The target is a resolvase/invertase-type recombinase catalytic domain-containing protein from Pseudomonas.

Target sequence: MTIFAYVRATATHPSGDAQRNEIAAAHRVERWFKDVELGESTSILELPGFSELFKLARKGDTVIVYANECLGSSVRAFLQALEALQKRGVQVMSVQGGDLSAFGRQVFRTLNSIARLRDTVRGAR

Starting nanobody, numbered sequentially along its chain: QVQLVESGGGLVQAGGTLKLSCAASGSISGLLAMAWYRQAPGKQRELVASIYKDGDTYYADSVKGRFTISKDNAENTLYLRMNSLKPEDTAVYYCKAIELLGGRLLHYWGQGTQVTVSS

A model of the two together, with the target as the first chain:
Amino acid sequence: MTIFAYVRATATHPSGDAQRNEIAAAHRVERWFKDVELGESTSILELPGFSELFKLARKGDTVIVYANECLGSSVRAFLQALEALQKRGVQVMSVQGGDLSAFGRQVFRTLNSIARLRDTVRGAR
Amino acid sequence: QVQLVESGGGLVQAGGTLKLSCAASGSISGLLAMAWYRQAPGKQRELVASIYKDGDTYYADSVKGRFTISKDNAENTLYLRMNSLKPEDTAVYYCKAIELLGGRLLHYWGQGTQVTVSS
């Protein structure tokens, strides 16, 4: 079990050093990854720091971020990143937001229930 | 909710020793972590040291080997022993507690205690 931290400075969040301090205060991080936000990226999986973290993270590992926006600037981008990590059995924690894996499970469970209901109403199942 | 009160600050000569205390209003044994931060005039607040629930510790490079963080779960008190103090250690020192409750991280701050190191 390895604890990773991912730091991503954005226009609306503190510098990478401030994020690192807040993460280190709460969690004993074993490996740190970071990306510089230059306003150019649309997908976190294309960023060098996250890409390297994603290659290494395995079932039972944990990824710590400062805030939800470090994983994506939109709800869709955030949920895609979160889903990718969760499919590998990686737990995700936010210093500002708490356990993001529990949040993601609730969201994904709700979406599955809606899809199942729609299949039932249409008689497709 | 955890209330935190720092004490033990003061004026000390360079090379001296000081021990800070942070009294918590409730049990600290279940907290995710407790930490000391400091803020010098005109600077950003910075992490000094942290102690995690399992007793493992973290220190900023600028204080390693000189400062020791510890806690006493029976007394609900966090400590920072500061040895070999330097003028650049002059700052307001803040206690922080971090609680994981119901999947949420809750952050509590003390009001701070002044440490002044004269040359």
């Amino acid at each position: 079990m390895t604890i990773f931290a991912y730091v991503r400075a954005t226009a609306t969040h503190p510098s990478g050093d401030a994020q690192r301090n807040e993460i280190a205060a709460a969690h004993r991080v074993e490996r740190w990854f970071k990306d510089v936000e230059l306003g150019e990226s649309t997908s976190i999986l294309e960023l060098p720091g996250f890409s390297e973290l994603f290659k290494l993270a395995r079932k039972g590992d944990t990824v710590i971020v400062y805030a939800n926006e470090c994983l994506g600037s939109s709800v869709r981008a955030f949920l895609q990143a979160l889903e990718a990590l969760q499919k590998r059995g990686v737990q995700v924690m936010s210093v500002q937001g708490g356990d993001l894996s529990a949040f993601g499970r609730q969201v994904f469970r709700t979406l599955n229930s809606i899809a199942r209901l729609r299949d039932t109403v249409r008689g497709a199942r | 909710q955890v209330q935190l009160v720092e004490s033990g600050g003061g004026l000390v000569q360079a090379g001296g020793t000081l021990k800070l205390s942070c009294a918590a209003s409730g049990s600290i044994s279940g907290l995710l972590a407790m930490a000391w931060y400091r803020q010098a005039p005109g600077k950003q607040r910075e992490l000094v040291a942290s102690i995690y629930k399992d007793g493992d510790t973290y220190y900023a490079d600028s204080v390693k080997g000189r400062f020791t963080i510890s806690k006493d779960n029976a007394e609900n008190t966090l400590y920072l022993r500061m040895n070999s103090l330097k003028p650049e250690d002059t700052a307001v020192y803040y206690c922080k507690a971090i609680e994981l409750l119901g999947g949420r991280l809750l952050h509590y701050w003390g009001q701070g205690t002044q440490v002044t190191v004269s040359s």

All structures and binding outcomes here are computed, and none has been measured.

The first mutant changes the nanobody's aspartate 56 to tryptophan, in CDR2, and is a much poorer predicted binder than the start. Asp56 lies against the target's Arg28 and forms a salt bridge with it. Tryptophan still touches the arginine but carries no charge, which suggests that contact alone cannot replace the charge pairing. The starting sequence remains the working design.

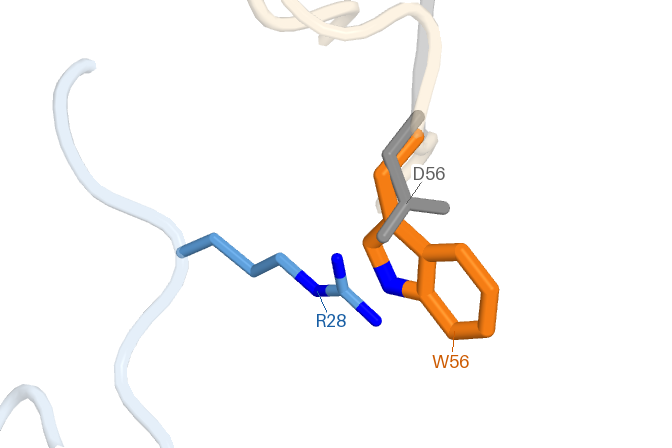
Aspartate 56 to tryptophan beside target Arg28, with the old side chain gray, the new one orange and the target blue. Here and below, any dashes link polar atoms that lie close in one sampled model; the text goes by what most predictions agree on, which may be fewer bonds.

In CDR3, changing isoleucine 98 to tryptophan is predicted to weaken binding greatly. Ile98 rests on Ala25 and Ala26 of a target helix, whereas the mutant cannot be placed reliably on the target. Alanines let a partner approach closely, and the double ring of tryptophan may be too large for that fit.

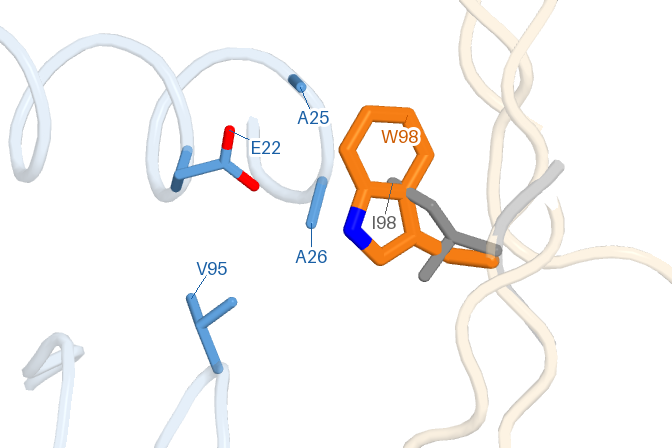
Isoleucine 98 to tryptophan, overlaid on the working design's pose, with target Glu22, Ala25, Ala26 and Val95.

Alanine 33 to leucine in CDR1 and glycine 103 to alanine in CDR3 are together predicted to be strongly deleterious. In the working design, Ala33 touches target Ala26, and the backbone of Gly103 hydrogen-bonds to that of target Asp99. The mutant has no dependable pose. Leucine could crowd the helix, but the effects of the two changes cannot be separated.

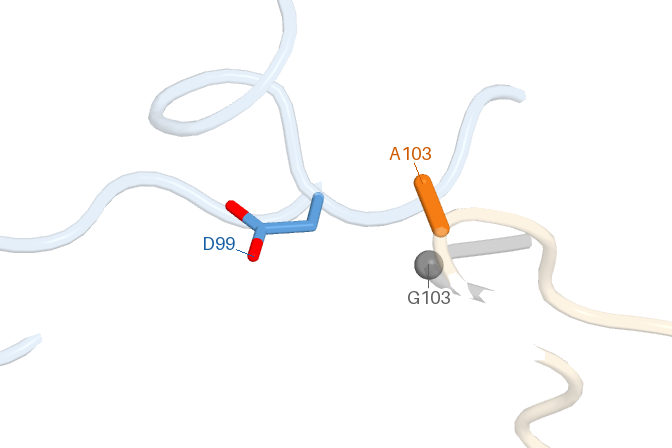
Glycine 103 to alanine, overlaid on the working design's pose, with target Asp99.

Changing alanine 35 to glutamate, in CDR1, gives a far poorer predicted binder. Ala35 only grazes target Ala25, and no convincing complex emerges with glutamate. A plausible cause is the cost of burying a charge beside a methyl group that cannot compensate for it.

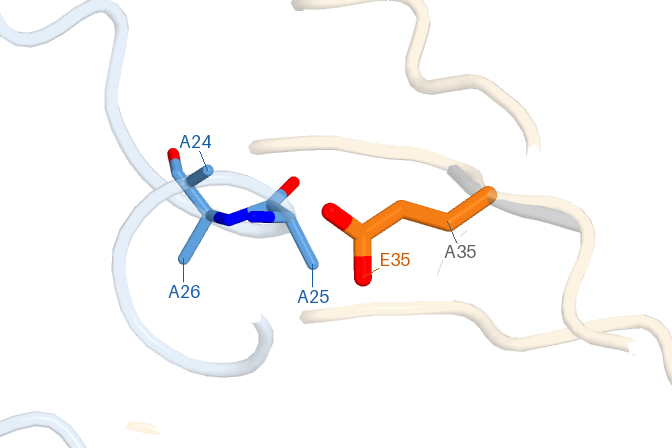
Alanine 35 to glutamate, overlaid on the working design's pose, with target Ala24, Ala25 and Ala26.

The next change, serine 50 to isoleucine in CDR2, is predicted to weaken binding sharply. Ser50 sits against target Ala25 and hydrogen-bonds to its backbone. The mutant's placement is uncertain, but isoleucine lacks a hydroxyl and adds branched bulk, so it probably sacrifices both the bond and the close fit.

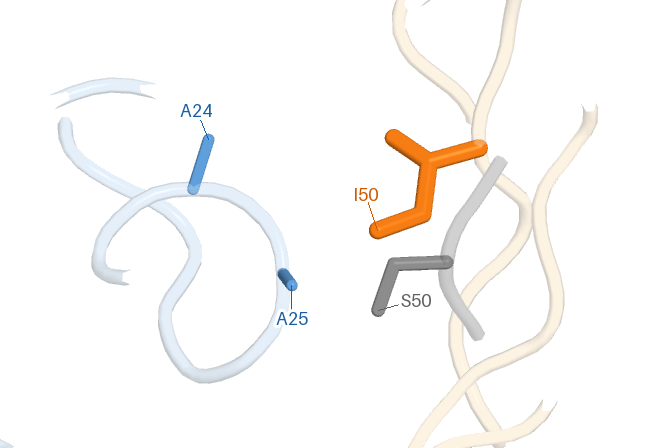
Serine 50 to isoleucine, with target Ala24 and Ala25.

A CDR2 mutant combining aspartate 54 to threonine with tyrosine 58 to serine is a much poorer predicted binder. Asp54 forms a salt bridge with target Arg28, while Tyr58 covers target Ala24. The changes remove a charge and an aromatic ring, leaving no trustworthy pose, and either loss could be responsible.

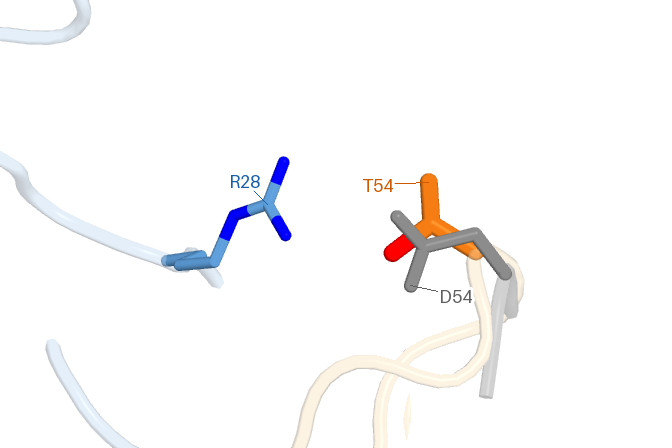
Aspartate 54 to threonine, overlaid on the working design's pose, with target Arg28.

Pairing leucine 32 to tyrosine in CDR1 with tyrosine 58 to glycine in CDR2 is predicted to be highly deleterious. Leu32 brushes target Ala26 and His27, and the mutant's contacts cannot be assigned with confidence. This mutant and the previous one both take the ring away from target Ala24, hinting that Tyr58 matters here, although neither isolates it.

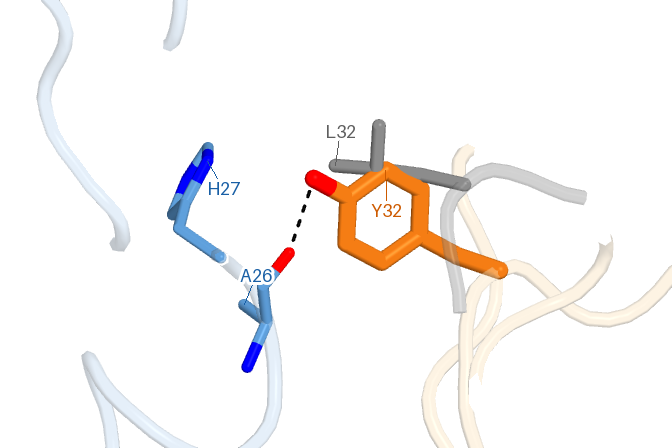
Leucine 32 to tyrosine, with target Ala26 and His27.

With histidine 107 to asparagine, in CDR3, predicted binding weakens greatly. His107 hydrogen-bonds to the backbone of Val95 in a target loop. Asparagine makes no lasting contact, and the nanobody adopts a different pose. Though also able to form hydrogen bonds, it may be too short to reach the same partner.

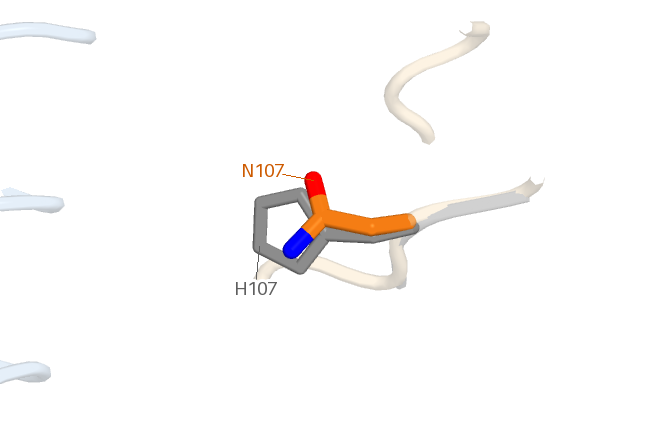
Histidine 107 to asparagine, with the earlier binder overlaid on the mutant's pose and no target residue near enough to draw.

Two CDR3 changes, isoleucine 98 to phenylalanine and glycine 103 to leucine, yield a better predicted binder. Phe98 keeps the contacts with target Ala25 and Ala26, so a single ring seems to fit where tryptophan does not. Leu103 preserves the backbone hydrogen bond to target Asp99 and adds a nonpolar contact with target Ala102. Either change could supply the gain, and both enter the working design. Position 103 evidently need not be glycine, which casts more suspicion on Leu33 in the earlier pair.

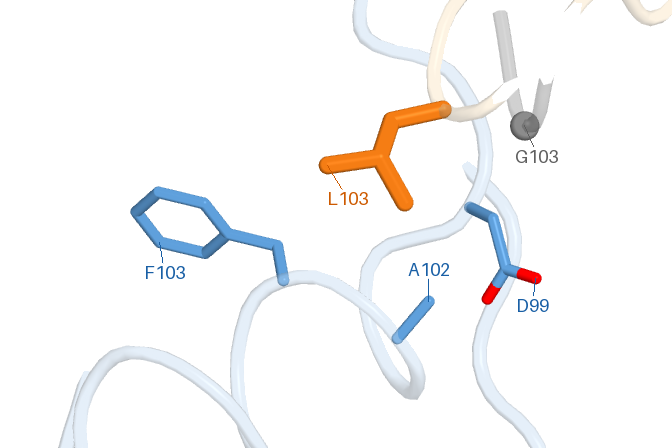
Glycine 103 to leucine, with target Asp99, Ala102 and Phe103.

On this new background, serine 50 to leucine in CDR2 is predicted to be severely deleterious. The hydroxyl that bonds to the backbone of target Ala25 is gone, and no reliable pose is found. Leucine branches differently from isoleucine yet fares similarly, suggesting that the site needs something small and polar.

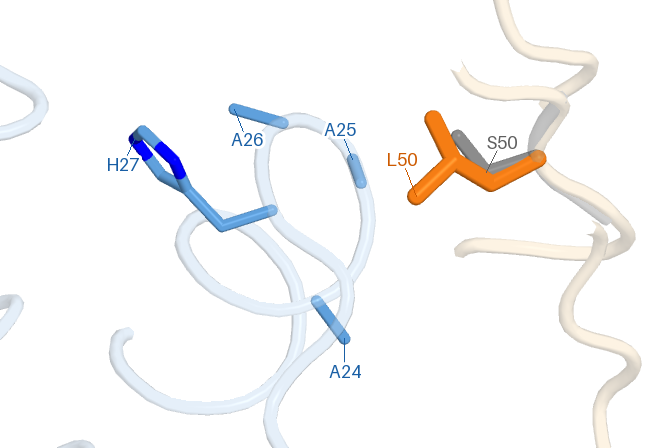
Serine 50 to leucine, overlaid on the working design's pose, with target Ala24, Ala25, Ala26 and His27.

Changing tyrosine 52 to phenylalanine, also in CDR2, produces a far poorer predicted binder. Tyr52 lies against target Ala26, His27 and Arg28 and hydrogen-bonds to the backbone of Ala24 and His27. Phenylalanine lacks only the hydroxyl, yet the mutant has no well-defined placement. Those bonds at the end of the helix therefore appear to be an important anchor.

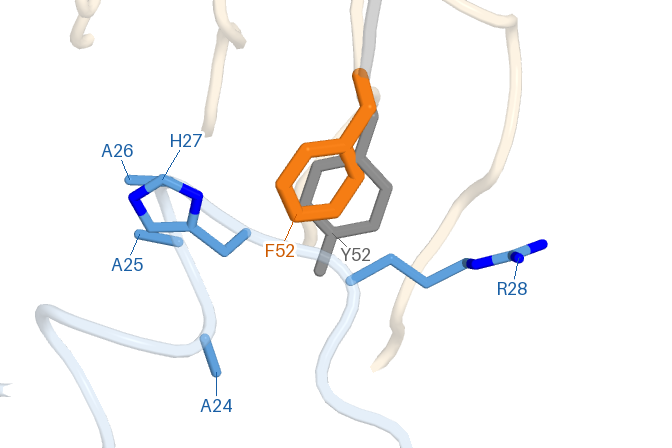
Tyrosine 52 to phenylalanine, overlaid on the working design's pose, with target Ala24 through Arg28.

In CDR1, alanine 35 to proline is predicted to be beneficial. Where alanine scarcely reaches target Ala25, proline sits firmly against it. Its compact, uncharged ring probably fills a small gap without the burial penalty suspected for glutamate. Pro35 joins Phe98 and Leu103 in the working design.

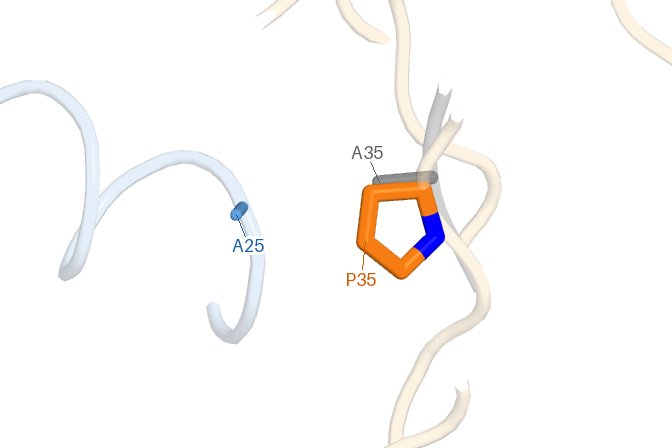
Alanine 35 to proline, with target Ala25.

Leucine 100 to tryptophan, in CDR3, is predicted to strengthen binding. Leu100 touches Met93 on a target strand, and tryptophan keeps that contact while extending to Gly98 and Asp99 in the adjoining loop. Elsewhere, the binder's Leu32 now settles against target Ala26, and its Leu103 against target Asp99. Glycine leaves the target backbone exposed, which may suit a broad, flat ring and help the surrounding interface close up. Trp100 is carried forward.

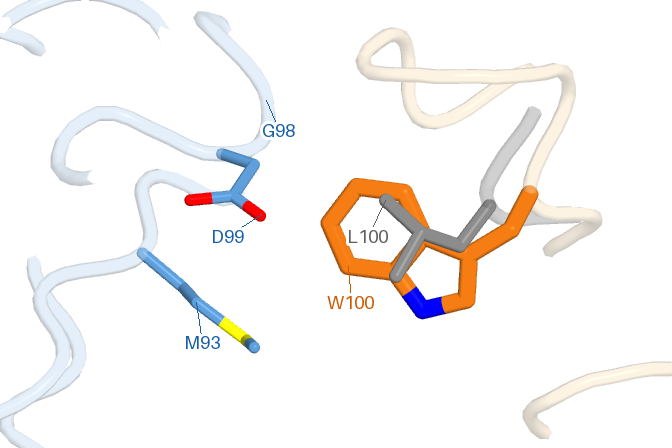
Leucine 100 to tryptophan, with target Met93, Gly98 and Asp99.

The mutant with leucine 105 to phenylalanine, further along CDR3, is a much poorer predicted binder than the working design. Phenylalanine retains leucine's contact with target Val95 and also reaches target Ala26, but the binder's Leu103 no longer nestles against target Asp99. The ring may displace the loop, though the contacts do not readily explain so large a decline. Leu105 stays.

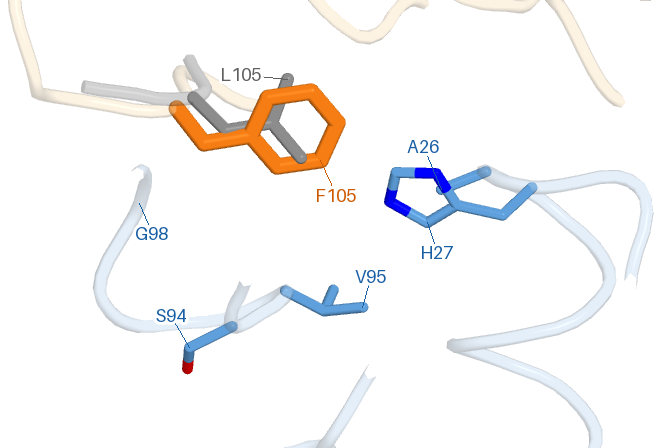
Leucine 105 to phenylalanine, with target Ala26, His27, Ser94, Val95 and Gly98.

Combining serine 50 to proline in CDR2 with phenylalanine 98 to serine in CDR3 is predicted to weaken binding greatly. Pro50 still touches target Ala25 but loses the hydrogen bond, and Ser98 makes no persistent contact. The binder's Leu32 and Tyr52 also lose their hold on target Ala26, and Tyr52 its bond to target His27. The grip on the helix seems to loosen broadly, though neither change can be blamed alone.

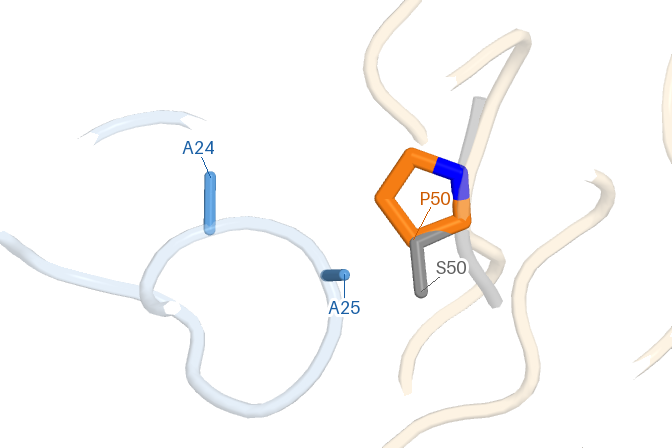
Serine 50 to proline, with target Ala24 and Ala25.

The best design overall carries alanine 35 to proline, isoleucine 98 to phenylalanine, leucine 100 to tryptophan and glycine 103 to leucine. It is a far better predicted binder than the start, with a confidently modelled interface.

Final sequence: QVQLVESGGGLVQAGGTLKLSCAASGSISGLLAMPWYRQAPGKQRELVASIYKDGDTYYADSVKGRFTISKDNAENTLYLRMNSLKPEDTAVYYCKAFEWLGLRLLHYWGQGTQVTVSS

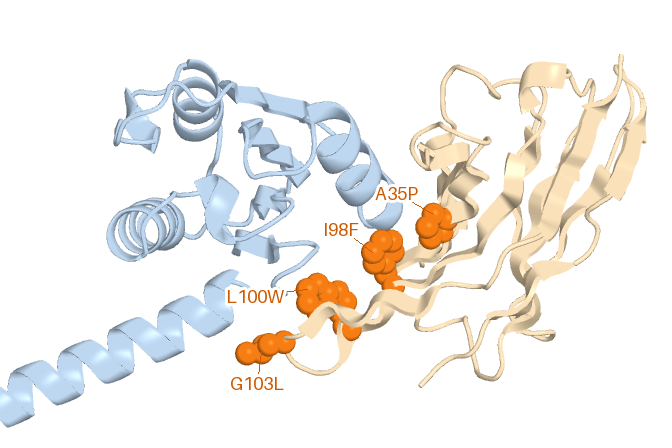
The whole final complex, with the target pale blue, the binder pale orange and the side chains that differ from the start as orange spheres.

For this target, the predictions favor a close, mostly nonpolar fit around its helical Ala25 and Ala26. The binder provides this through Leu32, a small Ala33, a compact Pro35 and the single ring of Phe98, supported by framework Tyr37 and Leu47. Polar anchors surround that patch: Ser50 and Tyr52 offer hydroxyls to the target backbone, and Asp56 pairs with target Arg28. The binder's Tyr37 and Lys96 engage target Glu22, although no mutant tests them. Its Asp54 and Tyr58 are not among the final contacts, so their importance remains uncertain.

Along the target stretch from Met93 to Ala102, the predictions favor a broad aromatic at binder position 100, leucine at 105 and a hydrogen-bonding histidine at 107. Leucine also suits position 103, though its predicted benefit is seen only together with Phe98. They argue against removing the hydroxyls at 50 and 52, trading the charge at 56 for bulk, or placing glutamate at 35, tryptophan at 98, phenylalanine at 105 or asparagine at 107. Larger side chains are favored only where there appears to be room and the polar anchors stay in place.